Student: The target is a bacterial DUF1844 domain-containing protein: MTDQPTTIDFSTFIFSLGSSALIYLGATPNPQTQKMEKNLDAARQNIEILDLLKEKTKGNLTEDEQKLMDNLLHSLRMNYVEAKNKEETKK

The starting nanobody is: QLQLVESGGGLVQAGGSMRLSCAASGSIINAVMGWHRQAPGKQRELVAAILLDLTRYDDSVKGRFTISRDNTKNTVYLQMNSLKVEDTAVYYCARLDLIPGLRYYWGQGTQVTVSS

Folding the sequences together gives this model.
């Protein structure tokens, strides 16, 4: 089915980046490839991209956008630490 | 391939409530899921979106609509309360992927009609 063009807003964009990071953190298949793509280095890199976006947009976000960015980063960092701890305890 | 099937639409009087469901053929864990709506002659617009337990709502529905999900059933819900005539639209379940480019995957839609 053909995608219908829609305008993108900032909140939707960062949600998509967060979803990508979560795919790298867990055992959820990538929806485009149908393959497992767990990769903690890639997850960390996606989180760093979100951190960079937060810094570069400082002072230019609406209150709702800022809250969403902060909550998303918090959730991703917690998920990253959990995934990293699981990998280390298996060793 | 992903399939999204909406249900729960119909006719309701203004002030009433309705719950929409969207069954996905695969896992929705870690996916951006949402509801959009399209009234006749208007562009499709975002109503609500969810990633993990994080939610976002259009201003026109805040406090009246609630998006939620049940990962064990691969289902997303939209609870609509205090319905208004202007909420009349076809409601679409959506999944948003980033790569390649921002791409929406849509269900077939379910009609919601709010009568005065």
């Amino acid at each position: 089915m053909t995608d219908q063009p829609t305008t993108i807003d900032f909140s939707t964009f960062i949600f998509s980046l967060g979803s990508s990071a979560l795919i790298y953190l867990g055992a959820t298949p990538n929806p485009q490839t149908q393959k497992m793509e767990k990769n903690l280095d890639a997850a960390r890199q996606n989180i760093e991209i979100l951190d960079l976006l937060k810094e570069k947009t400082k002072g230019n976000l609406t209150e709702d956008e800022q809250k969403l960015m902060d909550n998303l980063l918090h959730s991703l960092r917690m998920n990253y630490v959990e995934a990293k701890n699981k990998e280390e305890t298996k060793k | 391939q992903l399939q999204l099937v909406e249900s729960g639409g119909g006719l309701v009087q203004a002030g009433g409530s309705m719950r929409l469901s969207c069954a996905a053929s695969g896992s929705i864990i870690n996916a951006v899921m949402g509801w959009h709506r399209q009234a006749p002659g208007k562009q499709r617009e975002l109503v609500a979106a969810i990633l993990l337990d994080l939610t976002r709502y259009d201003d026109s529905v805040k406090g009246r609509f609630t998006i939620s999900r049940d990962n064990t059933k691969n289902t997303v819900y939209l609870q609509m309360n205090s319905l208004k005539v202007e909420d009349t639209a076809v409601y679409y379940c959506a999944r948003l992927d980033l790569i390649p480019g921002l791409r929406y995957y849509w269900g077939q839609g379910t009609q919601v009609t709010v009568s005065s």

Where do they meet?

Tutor: The nanobody covers the target helix carrying T12, F15, S16, S19 and L22, and reaches the loop around target P31. Binder R56 and K62 form salt bridges with target D9 and D64, respectively. Numbering is sequential along each chain, without an antibody scheme. All structures and binding effects here are computed, not measured.

Student: What does the first round, N30->Q/D97->I, do?

Tutor: Predicted affinity holds level, so neither mutation stays. In CDR1, Q30 trades a hydrogen bond to target T28 for packing against A27 and T28. In CDR3, I97 gives up the hydrogen bond to target Q32.

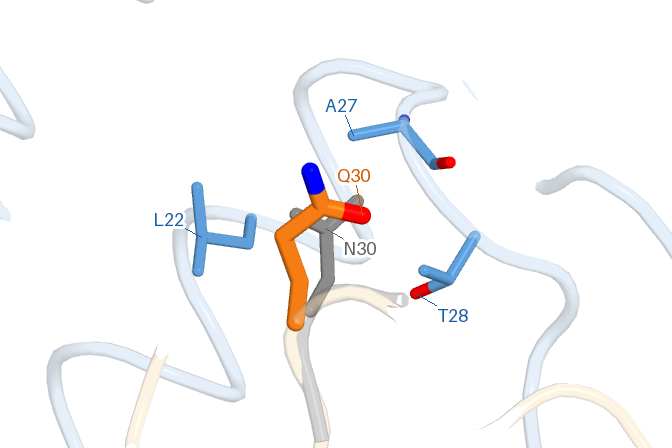
N30->Q near target L22, A27 and T28, with the old side chain gray, the new orange and target residues blue. Here and below, any dashes link polar atoms that lie close in one sampled model; the text goes by what most predictions agree on, which may be fewer bonds.

Student: And L98->A, in CDR3?

Tutor: Predicted affinity rises, making this the working design. Alanine still touches target S16 but no longer L17. Leucine may fit awkwardly here, though the contacts alone don't explain the gain.

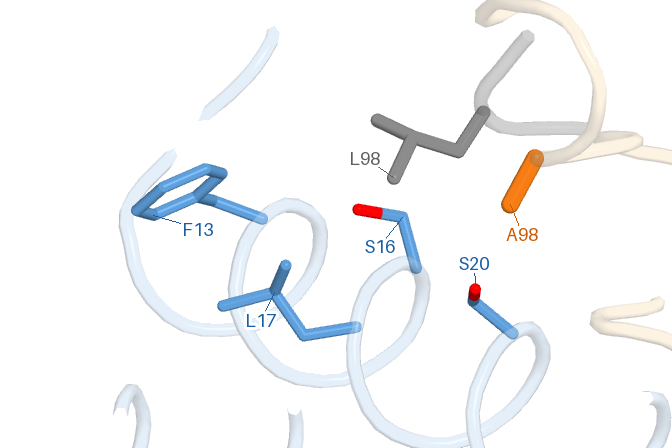
L98->A beside target F13, S16, L17 and S20.

Student: What about V32->F, in CDR1?

Tutor: It raises predicted affinity and is kept. Valine reaches only target F15, while phenylalanine also meets T12, S16 and S19, so its flat ring probably covers the helix better. The binder's N-terminus gains hydrogen bonds to target P31 and Q34.

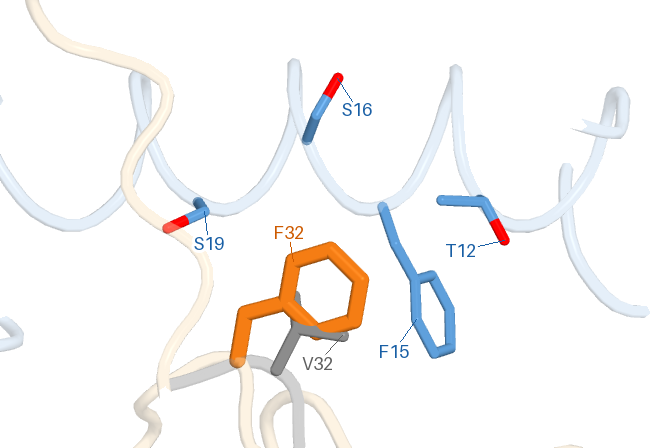
V32->F with target T12, F15, S16 and S19.

Student: G26->A, in the same loop?

Tutor: Predicted affinity hardly moves, and glycine stays. The added methyl rests against target Q34, while binder L2 loses its hold on target P31.

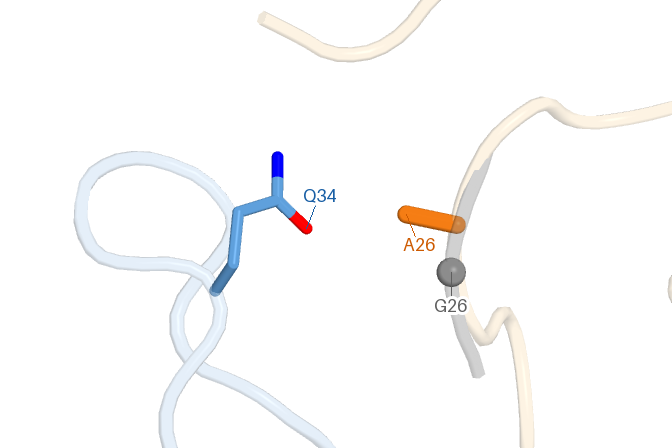
G26->A next to target Q34.

Student: How does F32->W/I50->L fare?

Tutor: Predicted affinity falls, so both are dropped. Tryptophan keeps only target F15, and CDR2 position 50 just grazes that residue either way. The larger ring may fit poorly, but this round cannot separate the mutations.

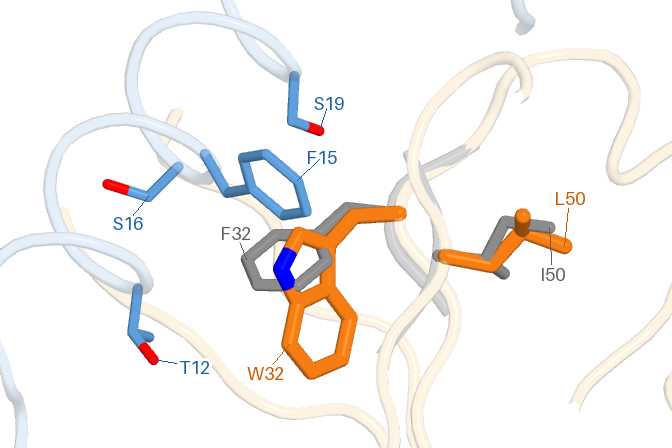
F32->W/I50->L with target T12, F15, S16 and S19.

Student: L102->I, in CDR3?

Tutor: There is no clear change in predicted affinity, and leucine remains. Its isomer keeps target I8 and adds S16, so an extra contact need not help.

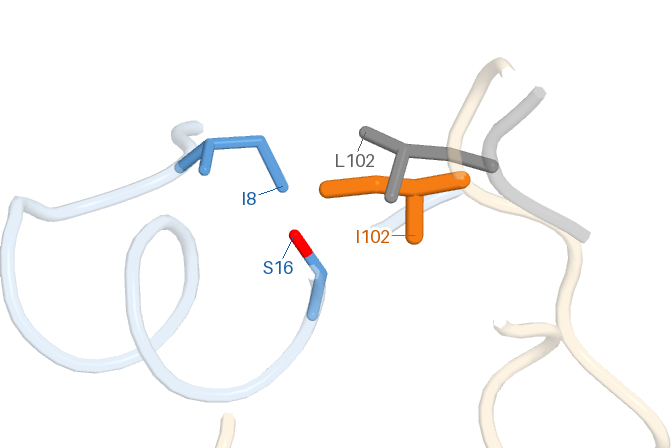
L102->I beside target I8 and S16.

Student: What of I99->G/L102->Y, both in CDR3?

Tutor: Predicted affinity rises, and both join the working design. Glycine abandons packing against target S20, I23 and Y24, while tyrosine leaves target I8 and only brushes S16. These losses don't explain the improvement. Glycine might relax the loop, but neither mutation can be credited alone.

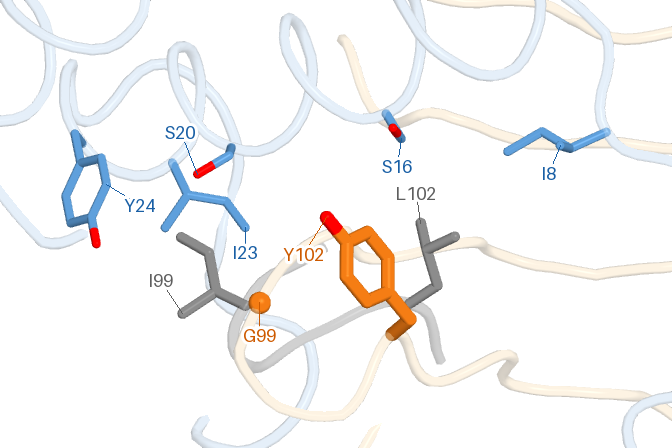
I99->G/L102->Y among target I8, S16, S20, I23 and Y24.

Student: And F32->I?

Tutor: Predicted affinity falls sharply, so phenylalanine stays. Isoleucine still touches target F15, S16 and S19, but the nanobody shifts, taking binder L2 off target P31 and bringing binder D59 near the like-charged target D64. A branched side chain apparently cannot seat the binder as the ring does.

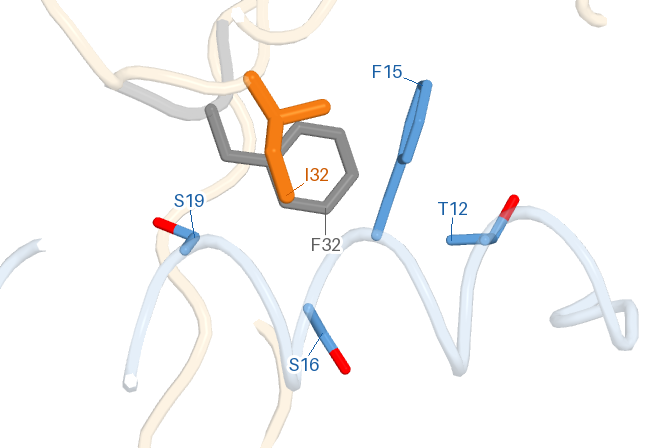
F32->I against target T12, F15, S16 and S19.

Student: What happens with R95->G, in CDR3?

Tutor: Predicted affinity is about the same, and arginine is retained. Glycine loses the hydrogen bond to target P29's backbone and the packing against P31. New contacts elsewhere, from binder Q1 and D97 to target Q32, may compensate.

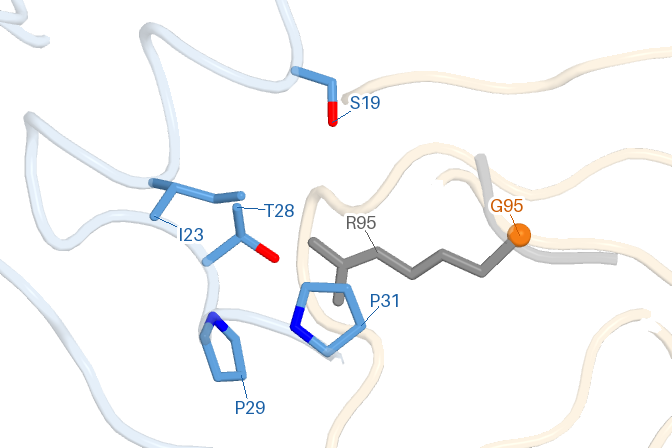
R95->G near target T28, P29 and P31.

Student: And R95->I/Y105->D?

Tutor: The pair leaves predicted affinity level and is set aside. Isoleucine keeps target P31 without the P29 hydrogen bond, while aspartate, at the end of CDR3, loses tyrosine's contact with target P31.

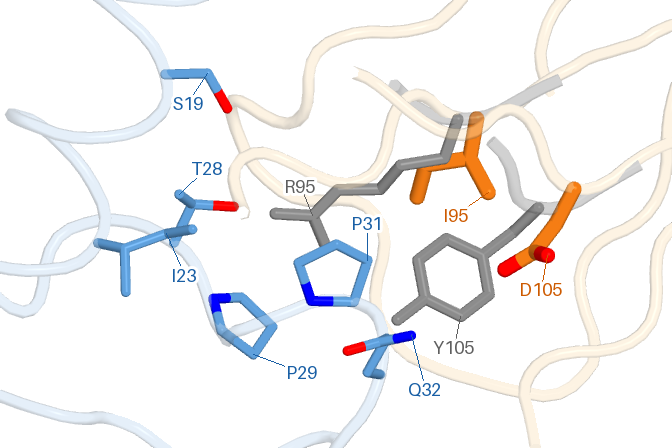
R95->I/Y105->D near target P29, P31 and Q32.

Student: What does A49->Q/A98->K do?

Tutor: Predicted affinity rises, and both are carried forward. In CDR2, glutamine keeps target F15 and adds a hydrogen bond to T12. Lysine's long chain lies against target S20 and I23, where alanine touched S16. Either gain in reach could be responsible.

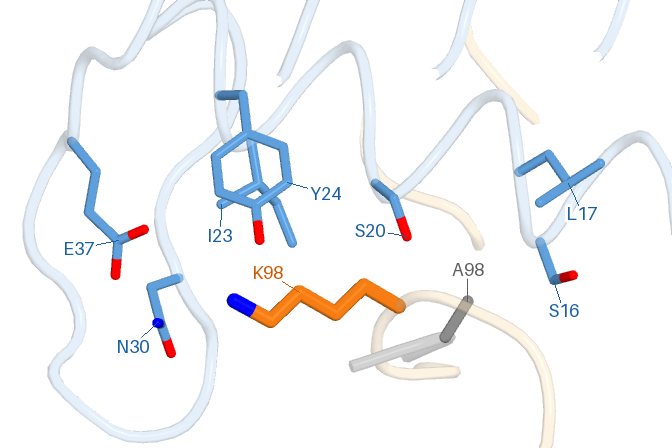
A98->K with target S16, S20, I23 and Y24.

Student: How about R95->L?

Tutor: Predicted affinity stays much the same, as arginine keeps its place in the working design. Leucine preserves packing against target P31, but its side chain cannot hydrogen-bond to P29. Together with glycine and isoleucine, it suggests that bond is dispensable.

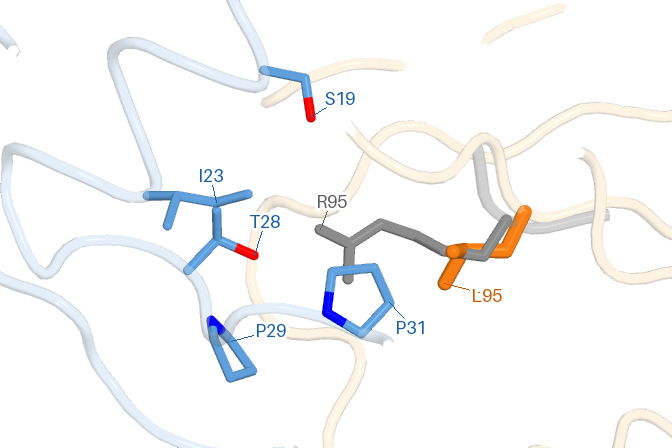
R95->L beside target T28, P29 and P31.

Student: Y104->S, in CDR3?

Tutor: It makes little difference to predicted affinity and is not kept. Serine loses the ring's contact with target P5, which seems peripheral.

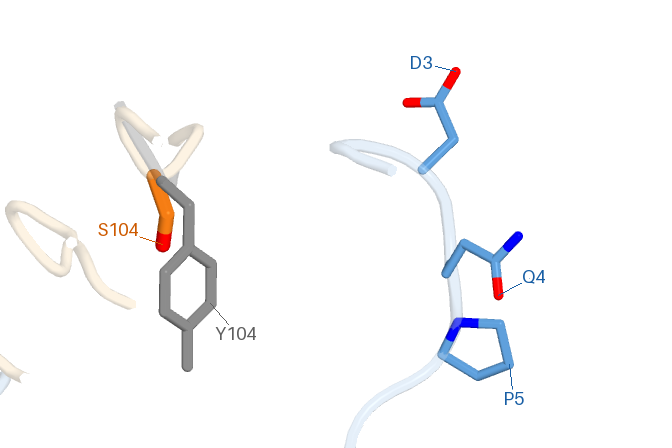
Y104->S near target D3, Q4 and P5.

Student: And L54->M, in CDR2?

Tutor: Predicted affinity is steady, so leucine remains. Both side chains lie against target F15, N71 and L72, suggesting that this patch accepts either hydrophobic shape.

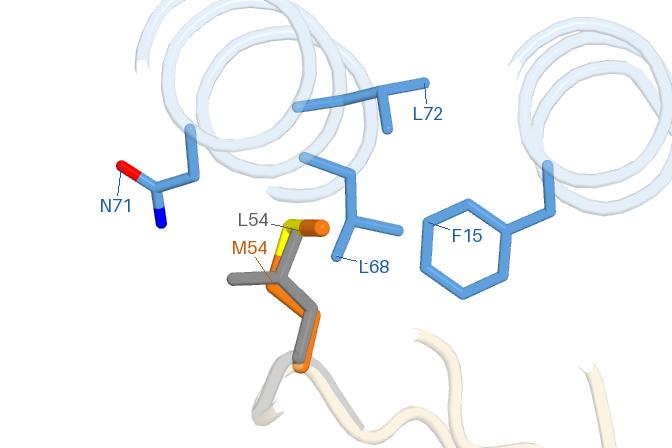
L54->M among target F15, L68, N71 and L72.

Student: What comes of Q49->A/Y102->P?

Tutor: Predicted affinity falls, and the pair is discarded. Alanine loses the hydrogen bond to target T12. Proline loses the packing that tyrosine by now makes against target P5, I8 and S16, and may constrain the loop. Either mutation could account for the drop.

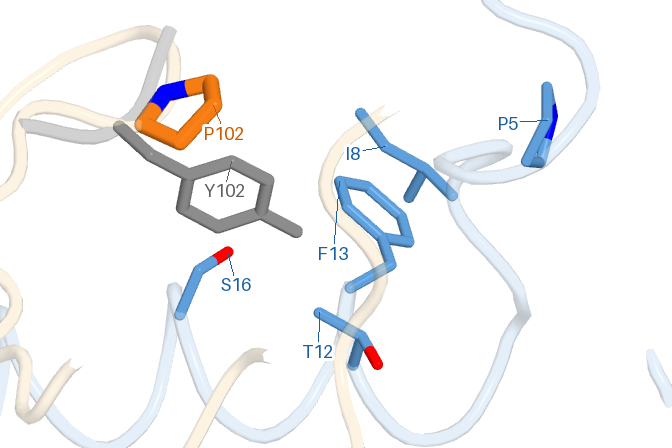
Y102->P with target P5, I8, T12, F13 and S16.

Student: And N30->I?

Tutor: Predicted affinity falls steeply, so asparagine stays. Its hydrogen bond to the backbone of target A27 gives way to packing against L22 and A27. Binder L2 also leaves target P31, but that happens in neutral rounds too. Since glutamine is tolerated in the earlier pair, a polar amide probably suits this spot.

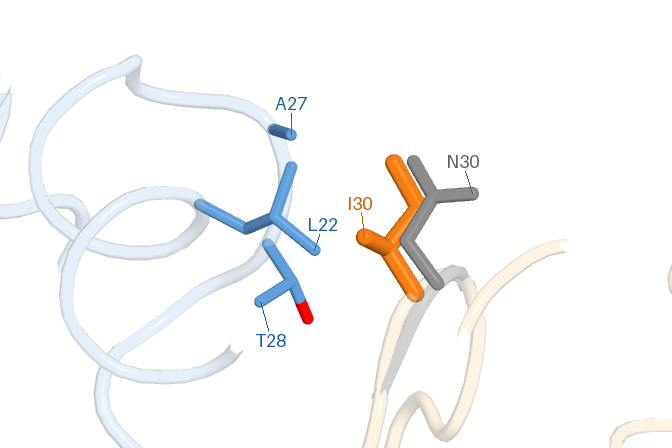
N30->I beside target L22, A27 and T28.

Student: Which design is best overall?

Tutor: The working design carrying V32->F/A49->Q/L98->K/I99->G/L102->Y, with a confidently modelled interface and predicted affinity far above the start: QLQLVESGGGLVQAGGSMRLSCAASGSIINAFMGWHRQAPGKQRELVAQILLDLTRYDDSVKGRFTISRDNTKNTVYLQMNSLKVEDTAVYYCARLDKGPGYRYYWGQGTQVTVSS

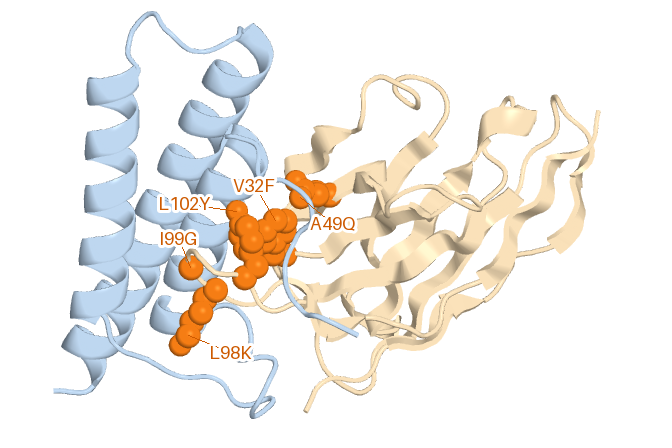
The final complex, with the target pale blue, the binder pale orange and side chains that differ from the start as orange spheres.

Student: So what does this target want from a binder?

Tutor: The predictions favor hydrophobic cover around target F15 and L22, supplied by binder F32, L51, L52 and L54, with methionine also acceptable at 54. The clearest preferences are phenylalanine at binder position 32 and a hydrogen-bonding amide at 30. Binder Q49 with K98, and G99 with Y102, are favored as pairs, and alanine beats leucine at 98. The salt bridges from binder R56 and K62 persist but are untested, while positions 95 and 104 tolerate change. The predictions argue against isoleucine at 30 or 32, and against the combinations F32->W/I50->L and Q49->A/Y102->P.